Nanobody design against the hnRNP R RRM domain

The target is the RRM domain of human heterogeneous nuclear ribonucleoprotein R.

Target sequence: NRLFVGSIPKNKTKENILEEFSKVTEGLVDVILYHQPDDKKKNRGFCFLEYEDHKSAAQARRRLMSGKVKVWGNVVTVEWADP

Starting nanobody, numbered sequentially along the chain: EVQLVESGGGVVQPGRSLRLSCAASGFTLSYYMMHWVRQAPGKGLEWIGNIFMSVYREYNPSLKSLVTISRDDSTNTLYLQMNSLRAEDTAIYYCAREDLRDPDGPEIDYWGKGTLVTVSS

Predicted starting complex, target first:
Amino acid sequence: NRLFVGSIPKNKTKENILEEFSKVTEGLVDVILYHQPDDKKKNRGFCFLEYEDHKSAAQARRRLMSGKVKVWGNVVTVEWADP
Amino acid sequence: EVQLVESGGGVVQPGRSLRLSCAASGFTLSYYMMHWVRQAPGKGLEWIGNIFMSVYREYNPSLKSLVTISRDDSTNTLYLQMNSLRAEDTAIYYCAREDLRDPDGPEIDYWGKGTLVTVSS
Repeated sequence: NRLFVGSIPKNKTKENILEEFSKVTEGLVDVILYHQPDDKKKNRGFCFLEYEDHKSAAQARRRLMSGKVKVWGNVVTVEWADP
Repeated sequence: EVQLVESGGGVVQPGRSLRLSCAASGFTLSYYMMHWVRQAPGKGLEWIGNIFMSVYREYNPSLKSLVTISRDDSTNTLYLQMNSLRAEDTAIYYCAREDLRDPDGPEIDYWGKGTLVTVSS
């Protein structure tokens, strides 16, 4: 139920990501975000999106991969994440 | 058992290119963030870059134009391509695995034994 999403702007927070991806996909329940060790205000350029079930994750993946959805002006990279 | 075994080191002339390998066993490379790190004689560790998933790559800005990290999932092998080698590239080169399961405390949990590269005319 987890997607890897790359190309995340490094100044975006977990809350920014949750809010924005909830606008364009359904069933998003959590964002897993990693921060740079030397600057906790910057993320590492990727996150995981946790969805409530596999169906929601699959629908979100298809929508984000379609090329029709831009987040912060960019089409993001999306892959299935291993559990 | 998890193992990382580097190979491909040796003596090479300045200006040449060299590709190092890191053979992984006991885990699937593509599930982890993998790093290359080097240590020149008498110096501390210098991070070279990483690789994760299909397209995620980061490089040390001072080395970015000289190195490329790649992975072959069918052979579970990590690679470091180095171009235009200079004497200051002489070092022991290590591959390392980063475990991302805890977002508050990711850490390197396994290191390879290292492979020595000597750049000398």

Every structure and outcome here reflects a computer model's picture of the interface, and none was measured in a lab.

The first variant changes the binder's S to N at position 54, and predicted affinity falls. In CDR2, S54 hydrogen-bonds to target E79 through both backbone and side chain. N54 keeps these bonds and adds packing, so the contacts do not explain the loss.

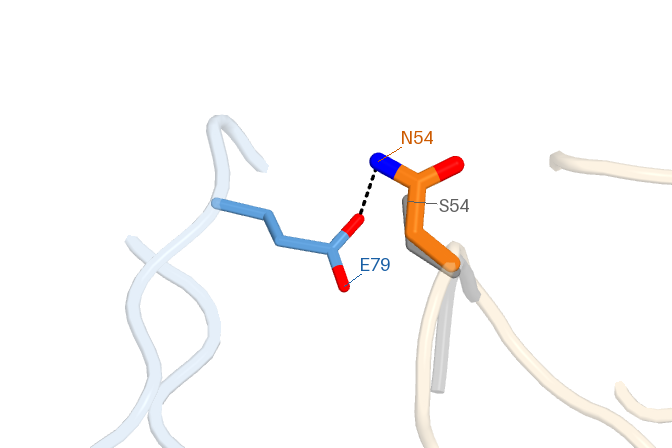
S to N at position 54, with the old side chain in gray, the new one in orange and target E79 in blue. Here and below, any dashes link polar atoms that lie close in one sampled model; a bond that most other predictions lack is treated as absent in the text.

Combining S to R at position 54, Y to Q at position 56 and E to Q at position 58 sends computed binding sharply down. The variant cannot be placed reliably on the target. The mutations remove the serine that bonds to target E79, the ring lying against target F46 and the charge paired with target K10, and any of these may matter.

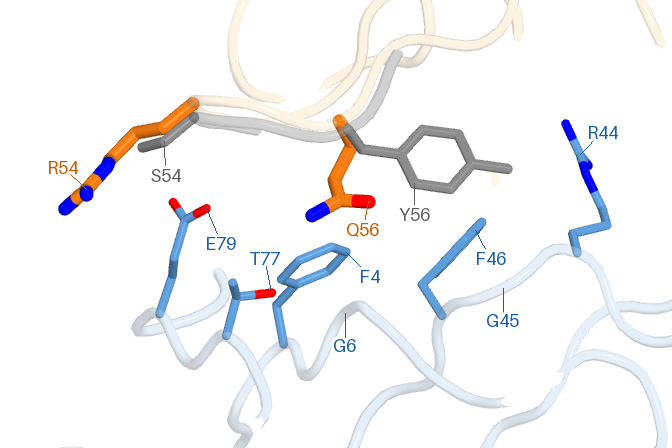
S to R at position 54 and Y to Q at position 56, overlaid on the earlier design's pose, near target R44, F46 and E79.

With L to N at position 100, the nanobody is expected to be a far weaker binder. In CDR3, L100 rests against target Y34 and F46, and its backbone bonds to Y34. The variant has no dependable binding position, perhaps because a polar amide covers those aromatic rings poorly.

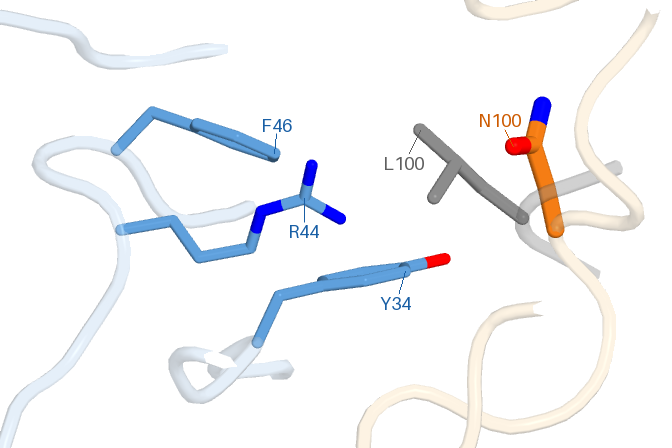
L to N at position 100, with target Y34, R44 and F46.

Changing V to S at position 55 leaves predicted affinity about level. The CDR2 valine sits against target T77, while serine only grazes T77 and E79, suggesting that this packing contributes little. The starting design remains the running best.

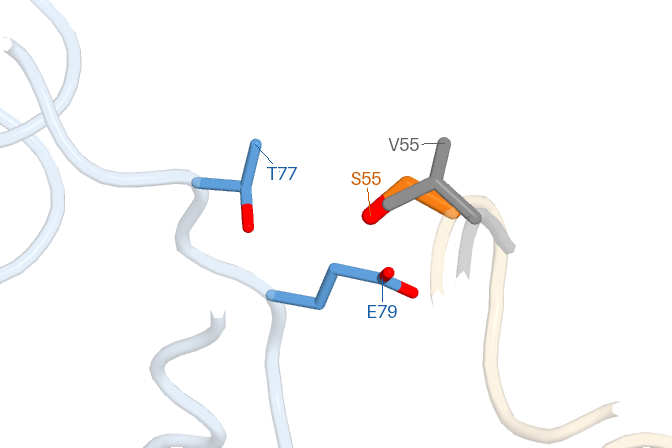
V to S at position 55, with target T77 and E79.

A variant with M to Y at position 53, V to S at position 55 and P to I at position 106 comes out ahead in the prediction. In CDR2, Y53 keeps methionine's contacts with target F4 and E79, extends to F48 and A81, and bonds to the D82 backbone. Binder S55 now bonds to target T77. In CDR3, I106 trades target Y34 for P37 and R44, while binder P103 and D104 gain hydrogen bonds to target H35. Broader coverage by the larger side chains plausibly helps, though neither is tested alone. All three mutations enter the running best.

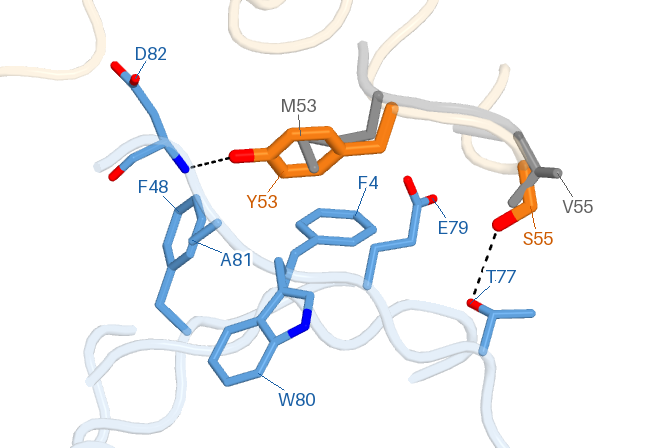
M to Y at position 53 and V to S at position 55, with target F4, F48, T77, E79, A81 and D82.

Predicted affinity falls steeply with N to G at position 50, F to Q at position 52 and Y to R at position 53. Binder N50 only brushes target R44, but binder F52 and Y53 together cover target F4, F46 and F48. No reliable complex emerges, probably because polar replacements suit this hydrophobic patch poorly, although glycine may also loosen CDR2.

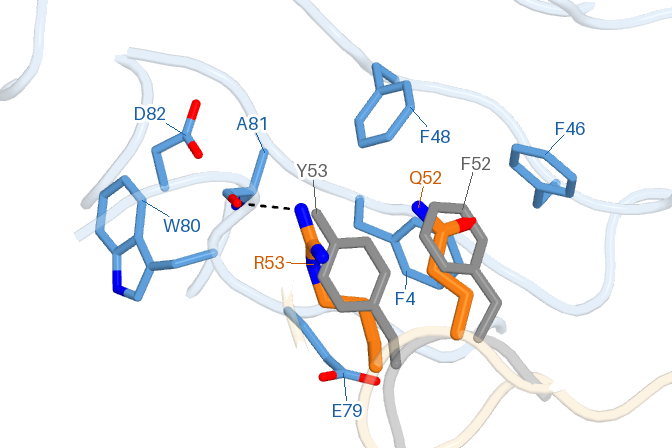
F to Q at position 52 and Y to R at position 53, with target F4, F46, F48 and E79.

Together, S to Y at position 54, Y to Q at position 56 and L to D at position 100 are predicted to diminish binding greatly. The binder's placement is again uncertain. Crowding near target E79, loss of a ring on target F46 and a charge beside target Y34 are all possible causes.

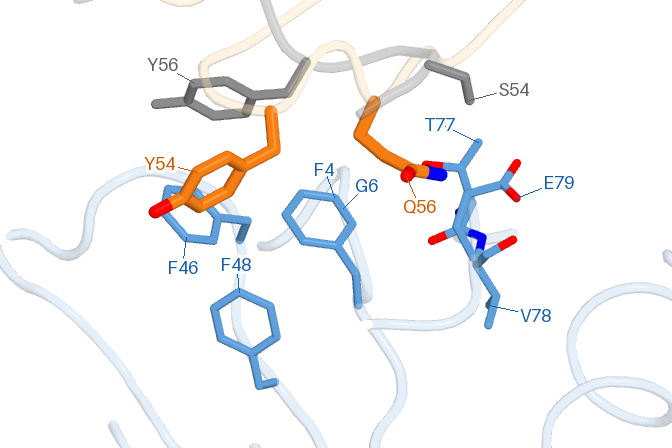
S to Y at position 54 and Y to Q at position 56, with target F4, F46, T77 and E79.

The variant carrying F to V at position 52, Y to F at position 53 and I to M at position 106 comes out far behind in the prediction. Binder V52 reaches target F4 but no longer F46 or F48. Binder F53 keeps its packing but lacks the bond to target D82, and binder M106 holds target P37 while losing R44. Uncovering the phenylalanine patch is a likely cause, but the effects cannot be separated.

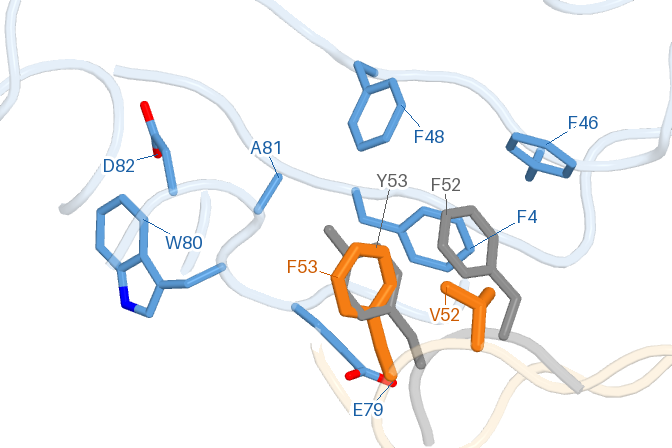
F to V at position 52 and Y to F at position 53, with target F4, F46, F48 and D82.

Mutating S to Y at position 30 is predicted to boost binding. This CDR1 serine has no stable target contact, whereas the longer tyrosine hydrogen-bonds to target E79. That reach appears to outweigh the loss of the bonds from binder Y53 to target D82 and from binder S55 to target T77. Y30 joins the running best.

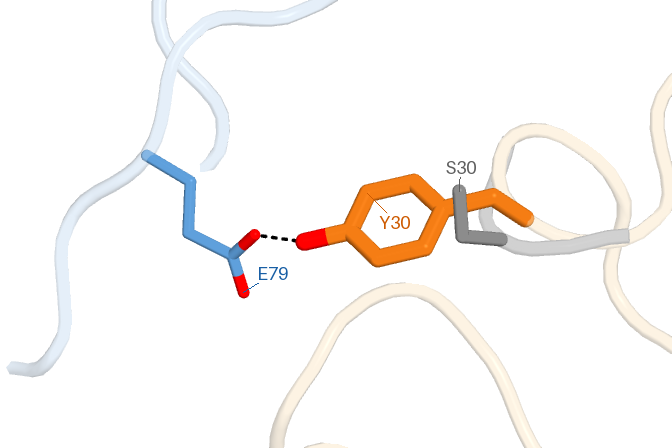
S to Y at position 30, with target E79.

Computed binding holds roughly steady with S to H at position 54, Y to F at position 56 and D to Y at position 104. Binder H54 preserves the bonds to target E79. Binder F56 gives up the bond to the target R44 backbone but spreads onto F4 and G6, and binder Y104 replaces a bond to target H35 with packing. These exchanges may balance, and none is carried forward from this variant.

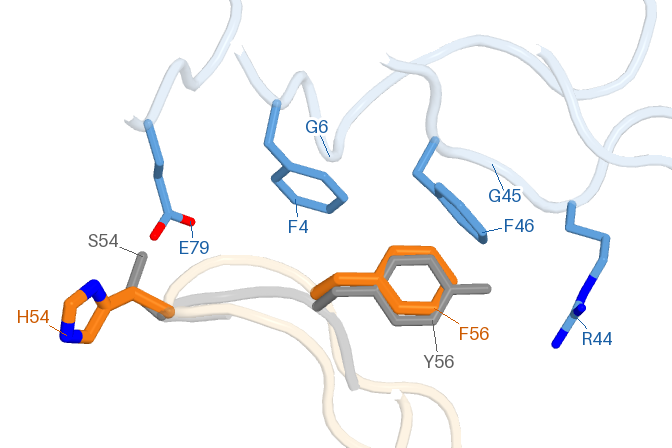
S to H at position 54 and Y to F at position 56, with target F4, G6, R44, F46 and E79.

After L to F at position 29, computed binding goes down. Neither residue makes steady contact with the target, but neighboring Y30 leaves target E79 for the W80 backbone and P83. The bulkier ring may act indirectly by reshaping CDR1.

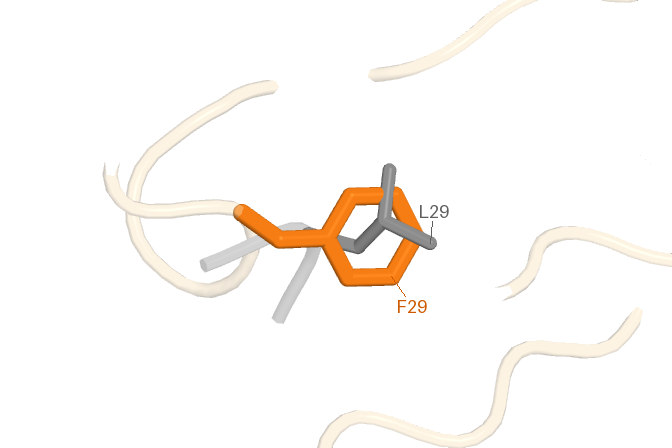
L to F at position 29, with no target residue close enough to draw.

Combining L to F at position 29, Y to F at position 53 and S to A at position 54 is expected to give a much weaker binder. Binder F53 packs as the tyrosine does, but A54 loses the hydrogen bonds to target E79. Their loss may explain why the drop exceeds that from F29 alone.

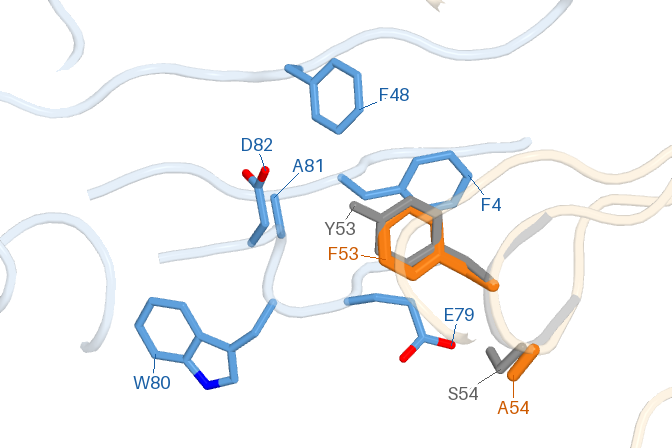
Y to F at position 53 and S to A at position 54, with target F4, F48, E79 and A81.

With Y to Q at position 56, L to F at position 100 and P to F at position 103, predicted affinity falls a long way. Binder Q56 still bonds to target R44 and touches F46, but no longer packs against R44 or G45. Binder F100 and F103 lose the backbone bonds to target Y34 and H35, suggesting that the larger rings unseat CDR3.

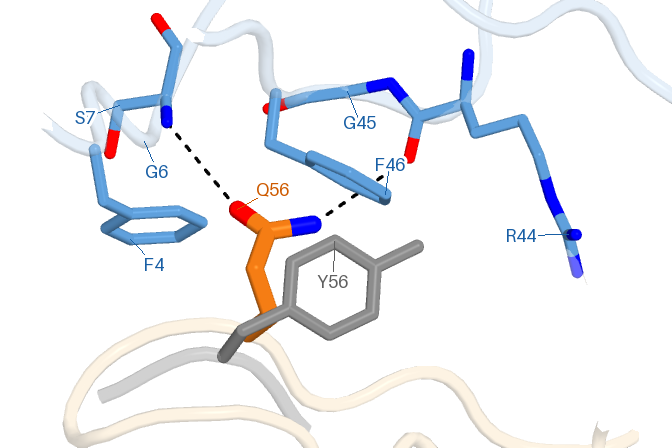
Y to Q at position 56, with target R44, G45 and F46.

Predicted affinity rises with R to K at position 101, D to Y at position 104 and E to H at position 107, all in CDR3. Binder Y104 lies against target H35 and K40, giving up aspartate's bond to H35, while positions 101 and 107 have no lasting target contact before or after. The ring may help, but it also appears in an earlier variant with no net gain, so the cause is unresolved. This variant becomes the running best.

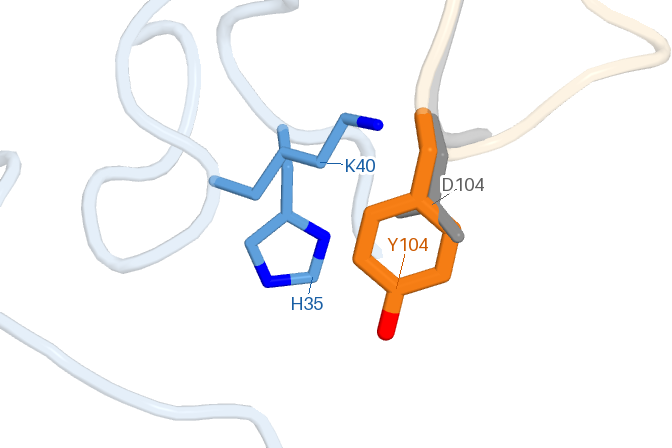
D to Y at position 104, with target H35 and K40.

On this new background, L to N at position 100 comes out behind in the prediction. Binder N100 keeps the backbone bond to target Y34 but loses the packing against Y34 and F46, which again points to the value of a hydrophobic side chain here.

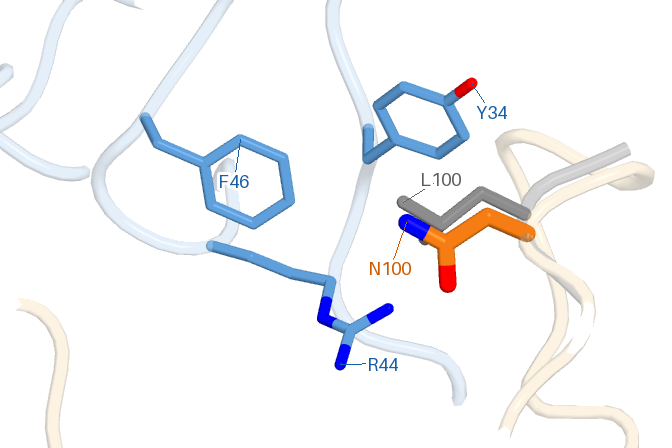
L to N at position 100, beside target Y34, R44 and F46.

Changing Y to H at position 30, S to R at position 55 and D to S at position 102 makes little difference to computed binding. Binder H30 still bonds to target E79, and positions 55 and 102 still only skim target T77 and Y34, respectively. The running best stays.

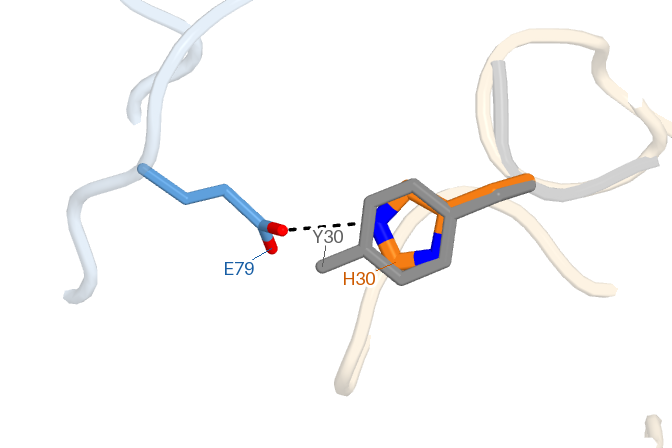
Y to H at position 30, with target E79.

The best design overall carries Y30, Y53, S55, K101, Y104, I106 and H107. It is expected to be a far stronger binder than the start, and its interface is modelled with confidence.

Final sequence: EVQLVESGGGVVQPGRSLRLSCAASGFTLYYYMMHWVRQAPGKGLEWIGNIFYSSYREYNPSLKSLVTISRDDSTNTLYLQMNSLRAEDTAIYYCAREDLKDPYGIHIDYWGKGTLVTVSS

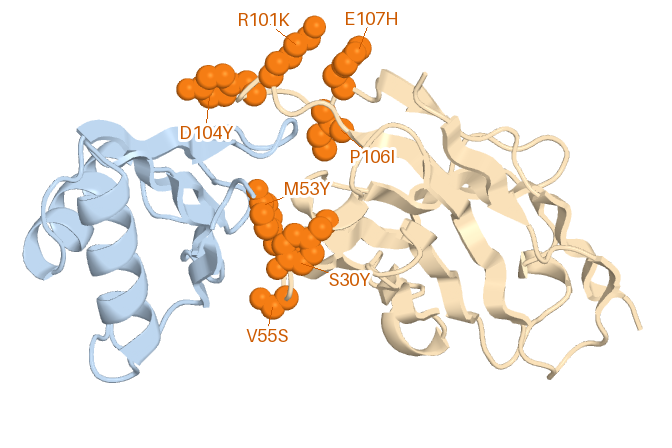
The final complex, with the target in pale blue, the binder in pale orange and side chains that differ from the start as orange spheres.

The predictions favor a binder that covers target F4, F46 and F48 with aromatic side chains at positions 52, 53 and 56. They also favor hydrogen-bond donors facing target E79: tyrosine or perhaps histidine at position 30, and serine or perhaps histidine at 54, although asparagine there fares worse. In CDR3, they prefer leucine at 100 against target Y34 and F46, with backbone bonds from positions 100 and 103 to target Y34 and H35. Binder Y104 and I106 cover the target loop from H35 to R44, though both succeed only alongside other mutations. Binder E58 and E98 retain salt bridges to target K10 and R44, and neither is tested alone.

The predictions argue against asparagine at binder position 100 and phenylalanine at 29. On the less direct evidence of combined mutations, they also disfavor small or polar residues at 52, alanine at 54, glutamine at 56, and large rings at both 100 and 103.